Mutating a nanobody against a histone H3/H4 protein

The starting design was a 115-residue nanobody set against a helical surface of a Streptosporangiaceae protein annotated as histone H3/H4. All structures and binding outcomes here are model predictions, and experiments might show something different.

Target sequence: MRSDLVRAAELIVSSSRLKELQECSALLRKTRQRAEEIVTHAKRVLADAEREGDVERIMTCASQYEQARAAYCRVVNAYITLCRRINQERQELLRDCQEQPDGLVSGHA

Starting nanobody: EVQLVESGGGLVQTGDSLRLSCAASGSLFNIQYDAWFRQAPGKQRELVARVFRDGDILYADFAKVRFTISRDTAKQTVYLQMSSLRPEDTAVYYCAVFKSSDFYWGQGTQVTVSS

Computed backbone of the complex, before any changes:
């Protein structure tokens, strides 16, 4: 009786946590897409500067391109990490839904 | 801090080949942009070739067929292999690298191509 109620509450919390992570993932995916667009634009601007031959502009645009690439890489790494976390939470939730008589194994972190 | 030393310049004949070297003293860790520029007498400095950290290379139109940029990370050296040299290639050639939000330049090496 008490372990059944604790199990039900922990499943609700785990489901809510997974939903929040999935919402964060959707936002981070859009941020990744915008960061990719910024990198693409910065590379085009650098190529234009290289074609024009303005050395000072080339130096500035190269710095901006590298900063954009670094930011994009940070966003990609964050997105991959979040996707791994979501998969872990999904597997733990699925396992907890299949367990029954001994009460809930535990909450999930 | 990065210090750059160019070498390999000199006087050559039309049609000759020449390899320029740019040796870096100090750490090349996080070098993001390695490039060769040149400046002919009375002209503005122009890009010859550059390579990004990921290996993406760009050549100026005049260099696409005749010049090759390469990097030896073990020796911390960037090369410019120049083939089929012409009198219009006569210039001071400069090595440049981008690191830590700054560009670093070498002193330049003179290449003179006689007819």
């Amino acid at each position: 009786m008490r372990s059944d109620l604790v199990r039900a509450a922990e499943l609700i919390v785990s489901s809510s946590r997974l939903k929040e992570l999935q919402e964060c993932s959707a936002l981070l995916r859009k941020t990744r897409q915008r960061a990719e667009e910024i990198v693409t634009h910065a590379k085009r601007v650098l190529a234009d500067a290289e074609r024009e031959g303005d050395v000072e502009r080339i130096m500035t645009c190269a710095s901006q391109y590298e900063q954009a690439r670094a930011a994009y890489c940070r966003v990609v790494n964050a997105y991959i990490t979040l996707c791994r976390r979501i998969n872990q939470e999904r597997q733990e939730l699925l396992r907890d839904c299949q367990e029954q008589p001994d009460g809930l194994v535990s909450g999930h972190a | 801090e990065v210090q750059l030393v160019e070498s390999g310049g000199g006087l050559v004949q039309t049609g000759d080949s020449l390899r320029l070297s740019c040796a870096a003293s100090g750490s090349l860790f996080n070098i993001q942009y390695d490039a060769w520029f040149r400046q002919a007498p009375g002209k503005q400095r122009e890009l010859v070739a550059r390579v990004f950290r990921d290996g993406d290379i760009l050549y100026a139109d005049f260099a696409k067929v005749r010049f090759t940029i390469s990097r030896d990370t073990a020796k911390q050296t960037v090369y410019l292999q120049m083939s089929s040299l012409r009198p219009e290639d006569t210039a001071v050639y400069y090595c440049a690298v981008f690191k830590s939000s700054d560009f670093y330049w070498g002193q330049g090496t003179q290449v003179t191509v006689s007819s």

Residues are numbered sequentially along each chain, without an antibody numbering scheme. The nanobody's Phe37, Arg45, Trp105 and Phe103 covered a hydrophobic patch formed by the target's Val55, Ile58, Met59 and Ala62. Nearby, the binder's Tyr33 and Arg50 both met target Glu50, while its Phe52 and Asp56 reached target Lys43. Gln32 in CDR1 and Phe98 in CDR3 rested against target Glu66.

When Phe98Leu was introduced into the binder, predicted binding improved. Phe98 had lain against the target's Ser63 and Glu66, and leucine kept both while adding Ala62, suggesting that a smaller, branched side chain fitted the helix better. The binder's Tyr33 also settled against Glu50, and its Ser101 backbone gained a hydrogen bond to Ser63. This design became the parent sequence, the base for further mutations.

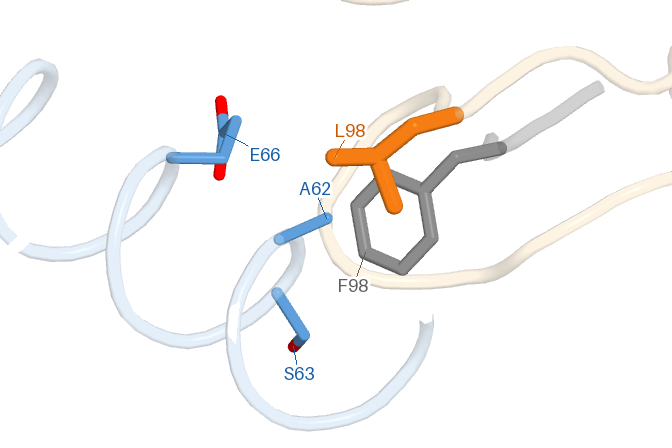
Phe98Leu beside target Ala62, Ser63 and Glu66, with the old side chain gray, the new one orange and the target blue. These views use one predicted model apiece and draw its polar contacts as dashes; some don't hold up in repeat predictions, and the text doesn't count them.

Versus the parent sequence, Gln32Glu was modelled as about an equally good binder. A hydrogen bond to target Arg69 became a salt bridge, and the binder's Ser101 gained a hydrogen bond to Gln67. The new charge also sat against target Glu66, so repulsion may have offset the attraction.

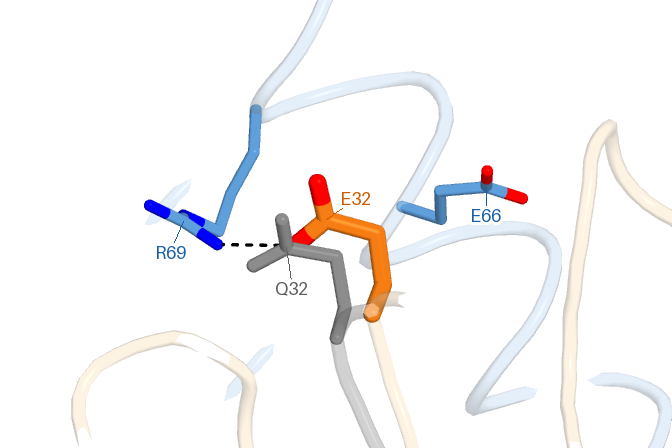
Gln32Glu with target Glu66 and Arg69.

Asp54Asn was predicted to leave binding essentially unchanged. The aspartate had formed a salt bridge with target Lys43, whereas neutral asparagine found no lasting partner. That ion pair apparently contributed little.

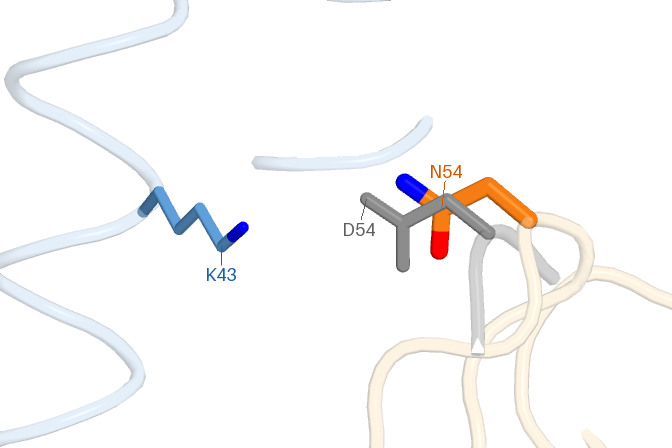
Asp54Asn with target Lys43.

The Ser100Glu design bound about as tightly as the parent sequence in the prediction. Serine had only grazed target Glu66, and glutamate made no stable contact, perhaps staying in solvent away from the like charge.

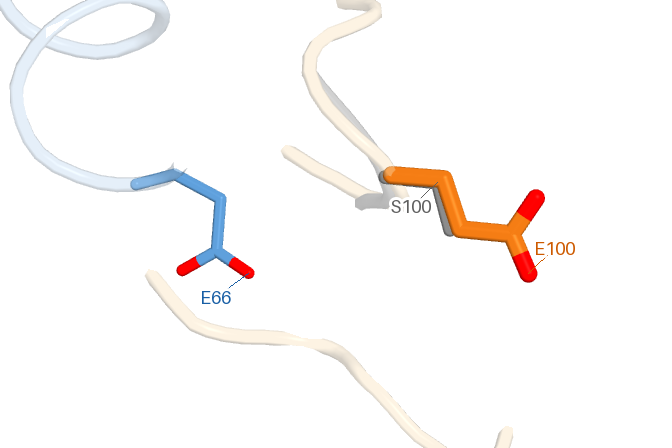
Ser100Glu with target Glu66.

Given Tyr33Arg, the binder was expected to fall far short of the parent sequence. Tyrosine had rested against the target's Leu46 and Glu50 and hydrogen-bonded to the latter. With arginine, the nanobody could not be placed reliably. A charge complementary to Glu50 was seemingly no substitute for a rigid ring on this partly hydrophobic surface.

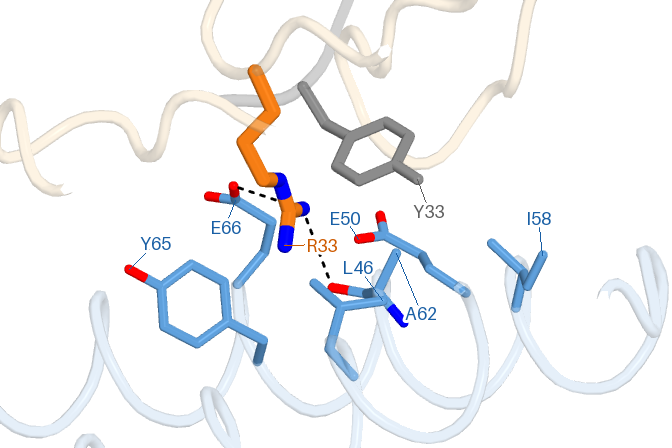
Tyr33Arg among target Leu46, Glu50, Ile58, Ala62, Tyr65 and Glu66.

Predicted binding dropped sharply with Arg50His. The binder's Arg50 had lain along the target's Glu50 and formed a salt bridge with it, and the mutant had no convincing docked arrangement. Histidine is shorter and mostly uncharged, so it probably lacked both the reach and the attraction.

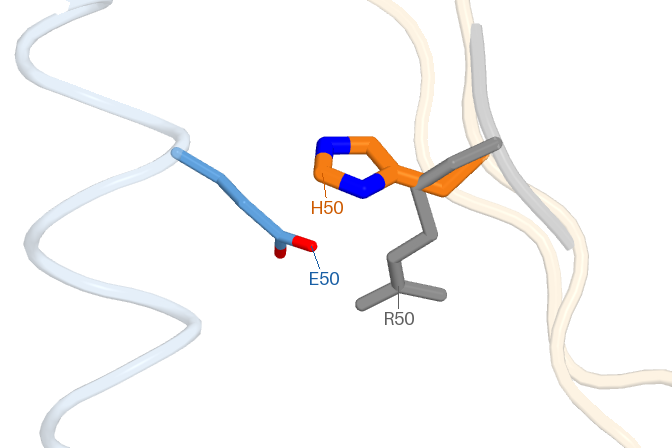
Arg50His, laid onto the parent's pose, with target Glu50.

When Tyr33Asn was introduced, predicted binding weakened greatly, and the nanobody's position on the target became uncertain. Asparagine can donate hydrogen bonds, but it was likely too short to replace tyrosine's bond to target Glu50 and too small to cover Leu46.

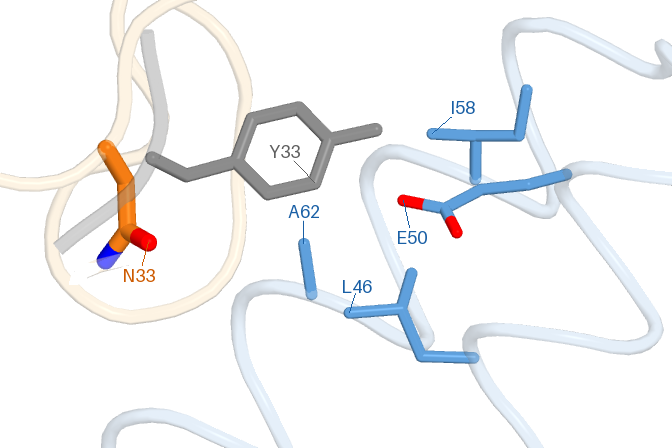
Tyr33Asn, laid onto the parent's pose, with target Leu46, Glu50, Ile58 and Ala62.

Versus the parent sequence, Phe52Leu was the stronger binder in the model. Phenylalanine had pressed on the target's Lys43, Leu46 and Tyr65, while leucine only brushed Lys43 and Tyr65. The binder's Tyr33 gained contact with Ile58, and its Ser101 lost the backbone bond to Ser63. These contacts do not readily explain the gain, though removing the ring may have eased crowding. The mutation joined Phe98Leu in the parent sequence.

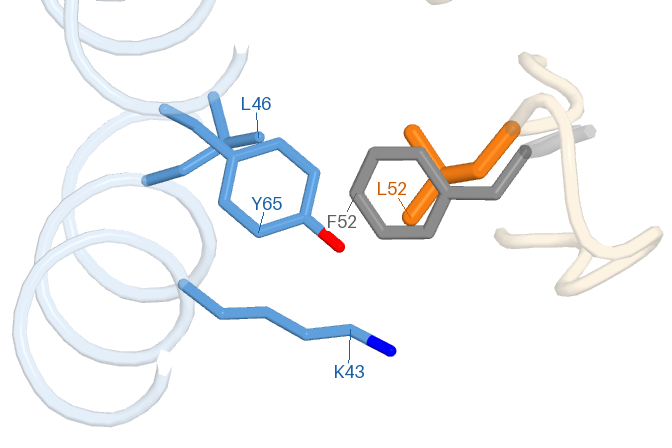
Phe52Leu with target Lys43, Leu46 and Tyr65.

Leu98Trp was predicted to make a poorer binder. Tryptophan touched the target's Ser63 and Glu66 but gave up Ala62, and the binder's Tyr33 slipped off Ile58. Like the original phenylalanine, it seemed too bulky to nestle against the alanine.

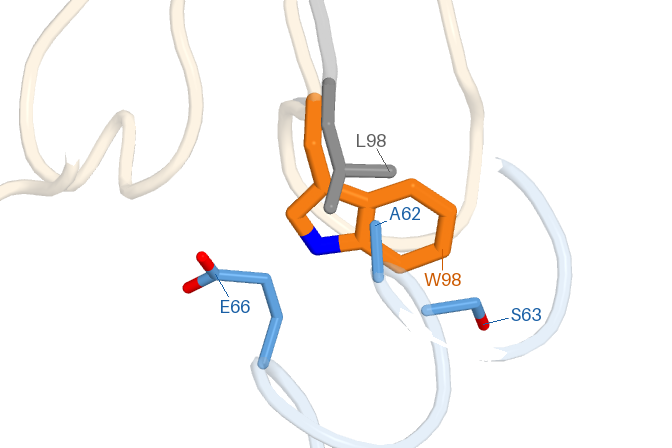
Leu98Trp with target Ala62, Ser63 and Glu66.

The Gln32Leu design had about the same computed affinity as the parent sequence. Leucine extended the contact from target Glu66 to Tyr65 and Arg69, while the binder's Tyr33 lost Ile58. Touching more of the helix was not enough in itself.

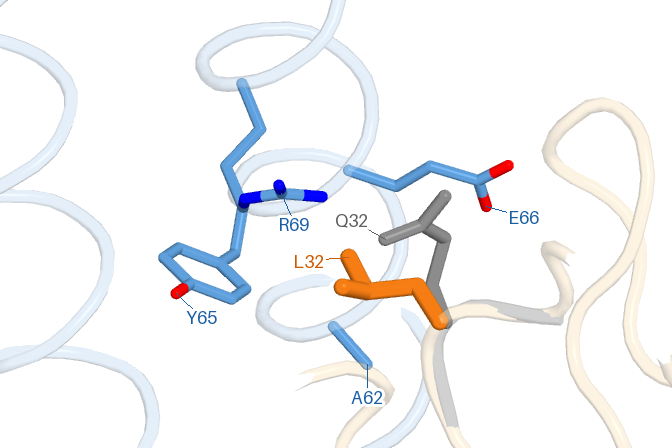
Gln32Leu with target Ala62, Tyr65, Glu66 and Arg69.

Given Gln32Phe, the binder was expected to surpass the parent sequence. Phenylalanine reached the same target residues as leucine had, Tyr65, Glu66 and Arg69, but a flat ring may lie better against a tyrosine and an arginine. CDR3 also engaged, with the backbones of Ser100 and Ser101 hydrogen-bonding to Glu66 and the Ser101 side chain to Gln67. The binder's Tyr33 lost its packing against Ile58, as did its Arg50 against Glu50. Phe32 was carried into the parent sequence.

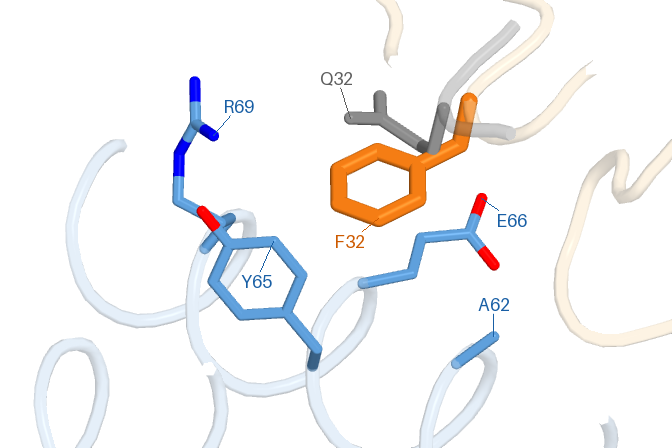
Gln32Phe with target Ala62, Tyr65, Glu66 and Arg69.

Predicted binding stayed level with Phe29Leu. Neither side chain at this CDR1 position made lasting contact with the target, which fits the lack of effect.

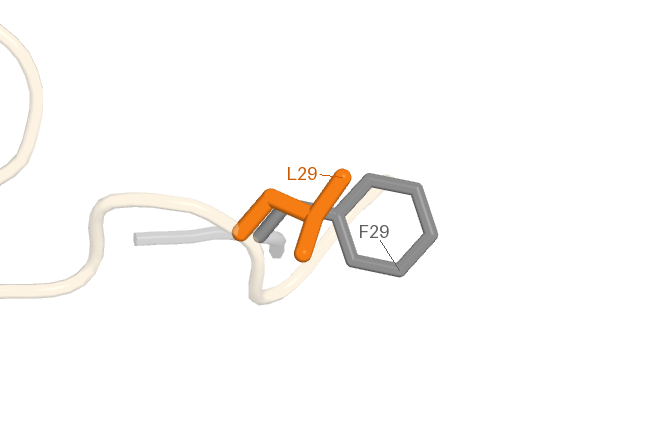
Phe29Leu, with no target residue close enough to be drawn.

When Ser101Gly was introduced, predicted binding stayed about the same. Glycine lost the side-chain hydrogen bond to target Gln67 but kept the backbone bond to Glu66, and the binder's Tyr33 regained Ile58. The serine hydroxyl appeared dispensable.

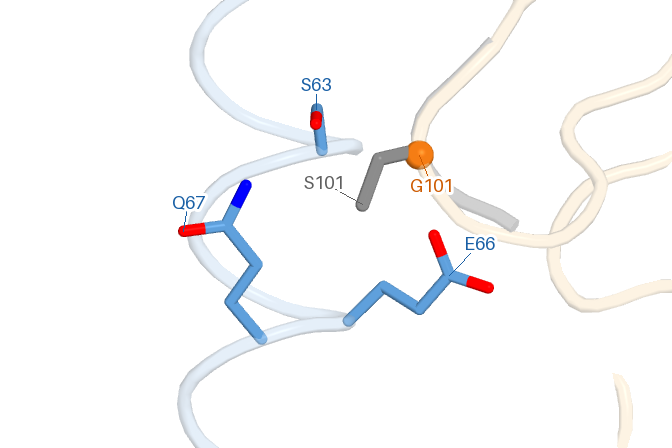
Ser101Gly with target Ser63, Glu66 and Gln67.

Versus the parent sequence, Leu52Met was predicted to be an equally good binder. Methionine leaned on target Tyr65 in place of Lys43. The binder's Asp56 lost its salt bridge to Lys43, while Tyr33 touched Ile58 and the Ser101 backbone bonded to Ser63. These changes may have balanced out.

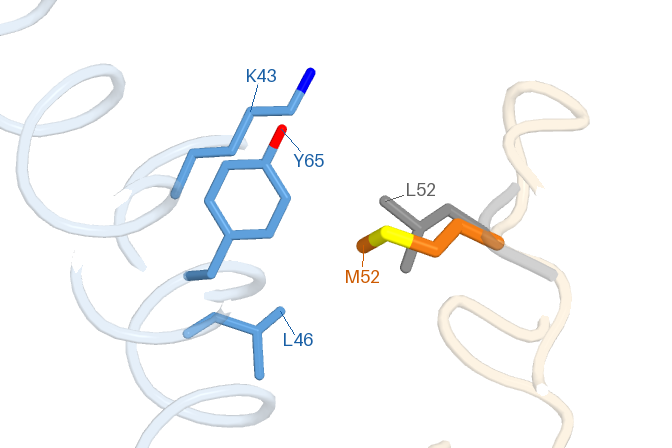
Leu52Met with target Lys43, Leu46 and Tyr65.

Tyr33Phe was predicted to leave the nanobody a poorer binder. Without the hydroxyl, the ring kept target Ala62 but lost Leu46 and the hydrogen bond to Glu50. The binder's Phe32 also came away from Tyr65 and Arg69, and its Ser100 backbone from Glu66. The hydroxyl thus seemed to hold the surrounding interface in place, although keeping the ring cost less than switching to arginine or asparagine had in an earlier parent.

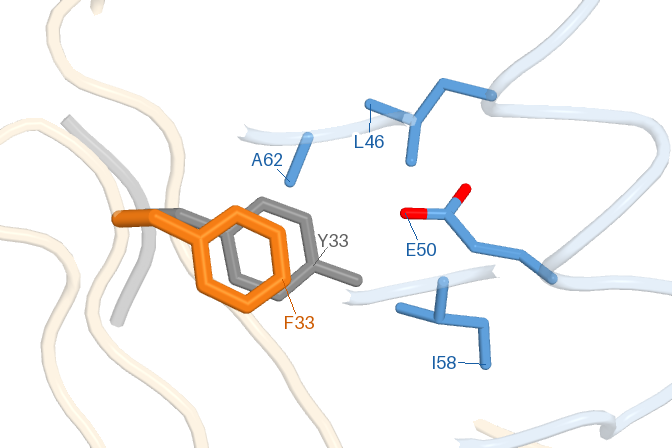
Tyr33Phe with target Leu46, Glu50, Ile58 and Ala62.

The Ser101Ala design bound about as tightly as the parent sequence in the model. Alanine gave up the bond to target Gln67, while its backbone bonded to both Ser63 and Glu66. As with glycine, the main chain seemed sufficient.

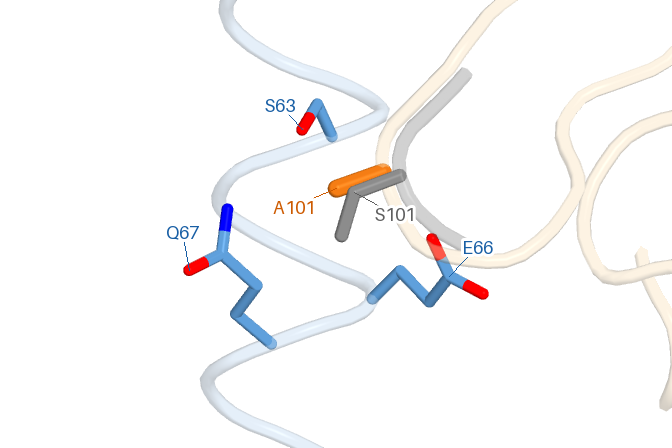
Ser101Ala with target Ser63, Glu66 and Gln67.

Given Ser100Arg, the binder was expected to roughly equal the parent sequence. The backbone hydrogen bond to target Glu66 disappeared, and arginine merely skimmed that residue without forming a salt bridge. Neither charge tried here had helped, suggesting that the side chain mostly faced solvent.

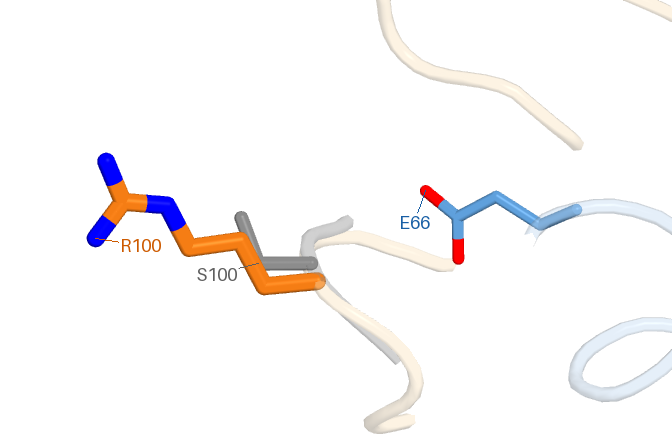
Ser100Arg with target Glu66.

Computed binding held level with Leu98Met. Methionine covered the target's Ala62, Ser63 and Glu66 just as leucine did. The binder's Arg50 regained its packing on Glu50, and its Ser101 added hydrogen bonds to Ser63 and Glu66, without a clear benefit. Both nonaromatic side chains apparently suited the site.

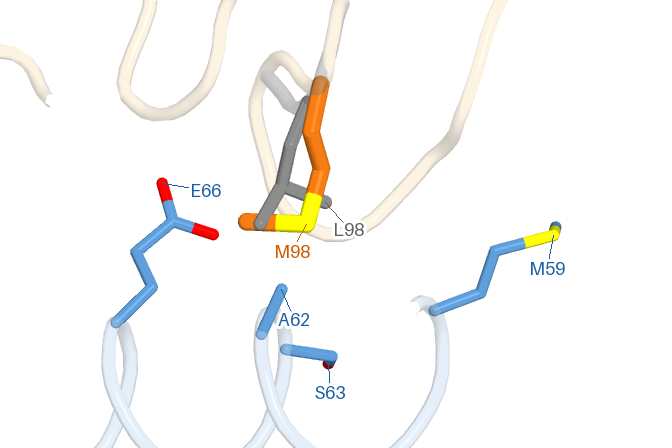
Leu98Met with target Met59, Ala62, Ser63 and Glu66.

The best design overall carried Gln32Phe + Phe52Leu + Phe98Leu. It was predicted to bind far better than the starting nanobody, with moderate confidence in the modelled interface.

Final nanobody: EVQLVESGGGLVQTGDSLRLSCAASGSLFNIFYDAWFRQAPGKQRELVARVLRDGDILYADFAKVRFTISRDTAKQTVYLQMSSLRPEDTAVYYCAVLKSSDFYWGQGTQVTVSS

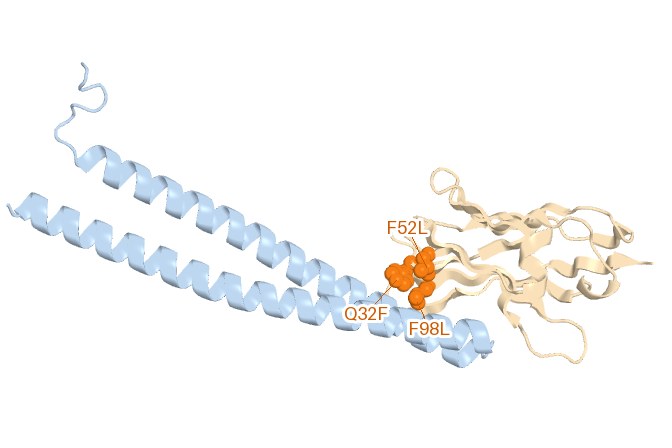
The whole final complex, with the target pale blue, the binder pale orange and the side chains that differ from the start as orange spheres.

Above all, the predictions favored keeping the binder's Tyr33 and Arg50 on the target's Glu50. Position 33 needed both its ring and its hydroxyl, and position 50 appeared to need a long, positive side chain. Around that anchor, they favored phenylalanine at binder position 32, against target Tyr65, Glu66 and Arg69, and leucine or methionine at 52, near Lys43 and Tyr65, and at 98, over Ala62. The binder's Phe37, Arg45, Phe103 and Trp105 still covered the hydrophobic patch around target Val55 and Met59, though their importance was never tested by mutation.

Binder positions 29, 54, 100 and 101 tolerated the substitutions tried, and adding charges at 32 or 100 brought no predicted gain. The changes to avoid, by these predictions, were replacing Tyr33 or Arg50 and putting bulky aromatic rings at 52 or 98.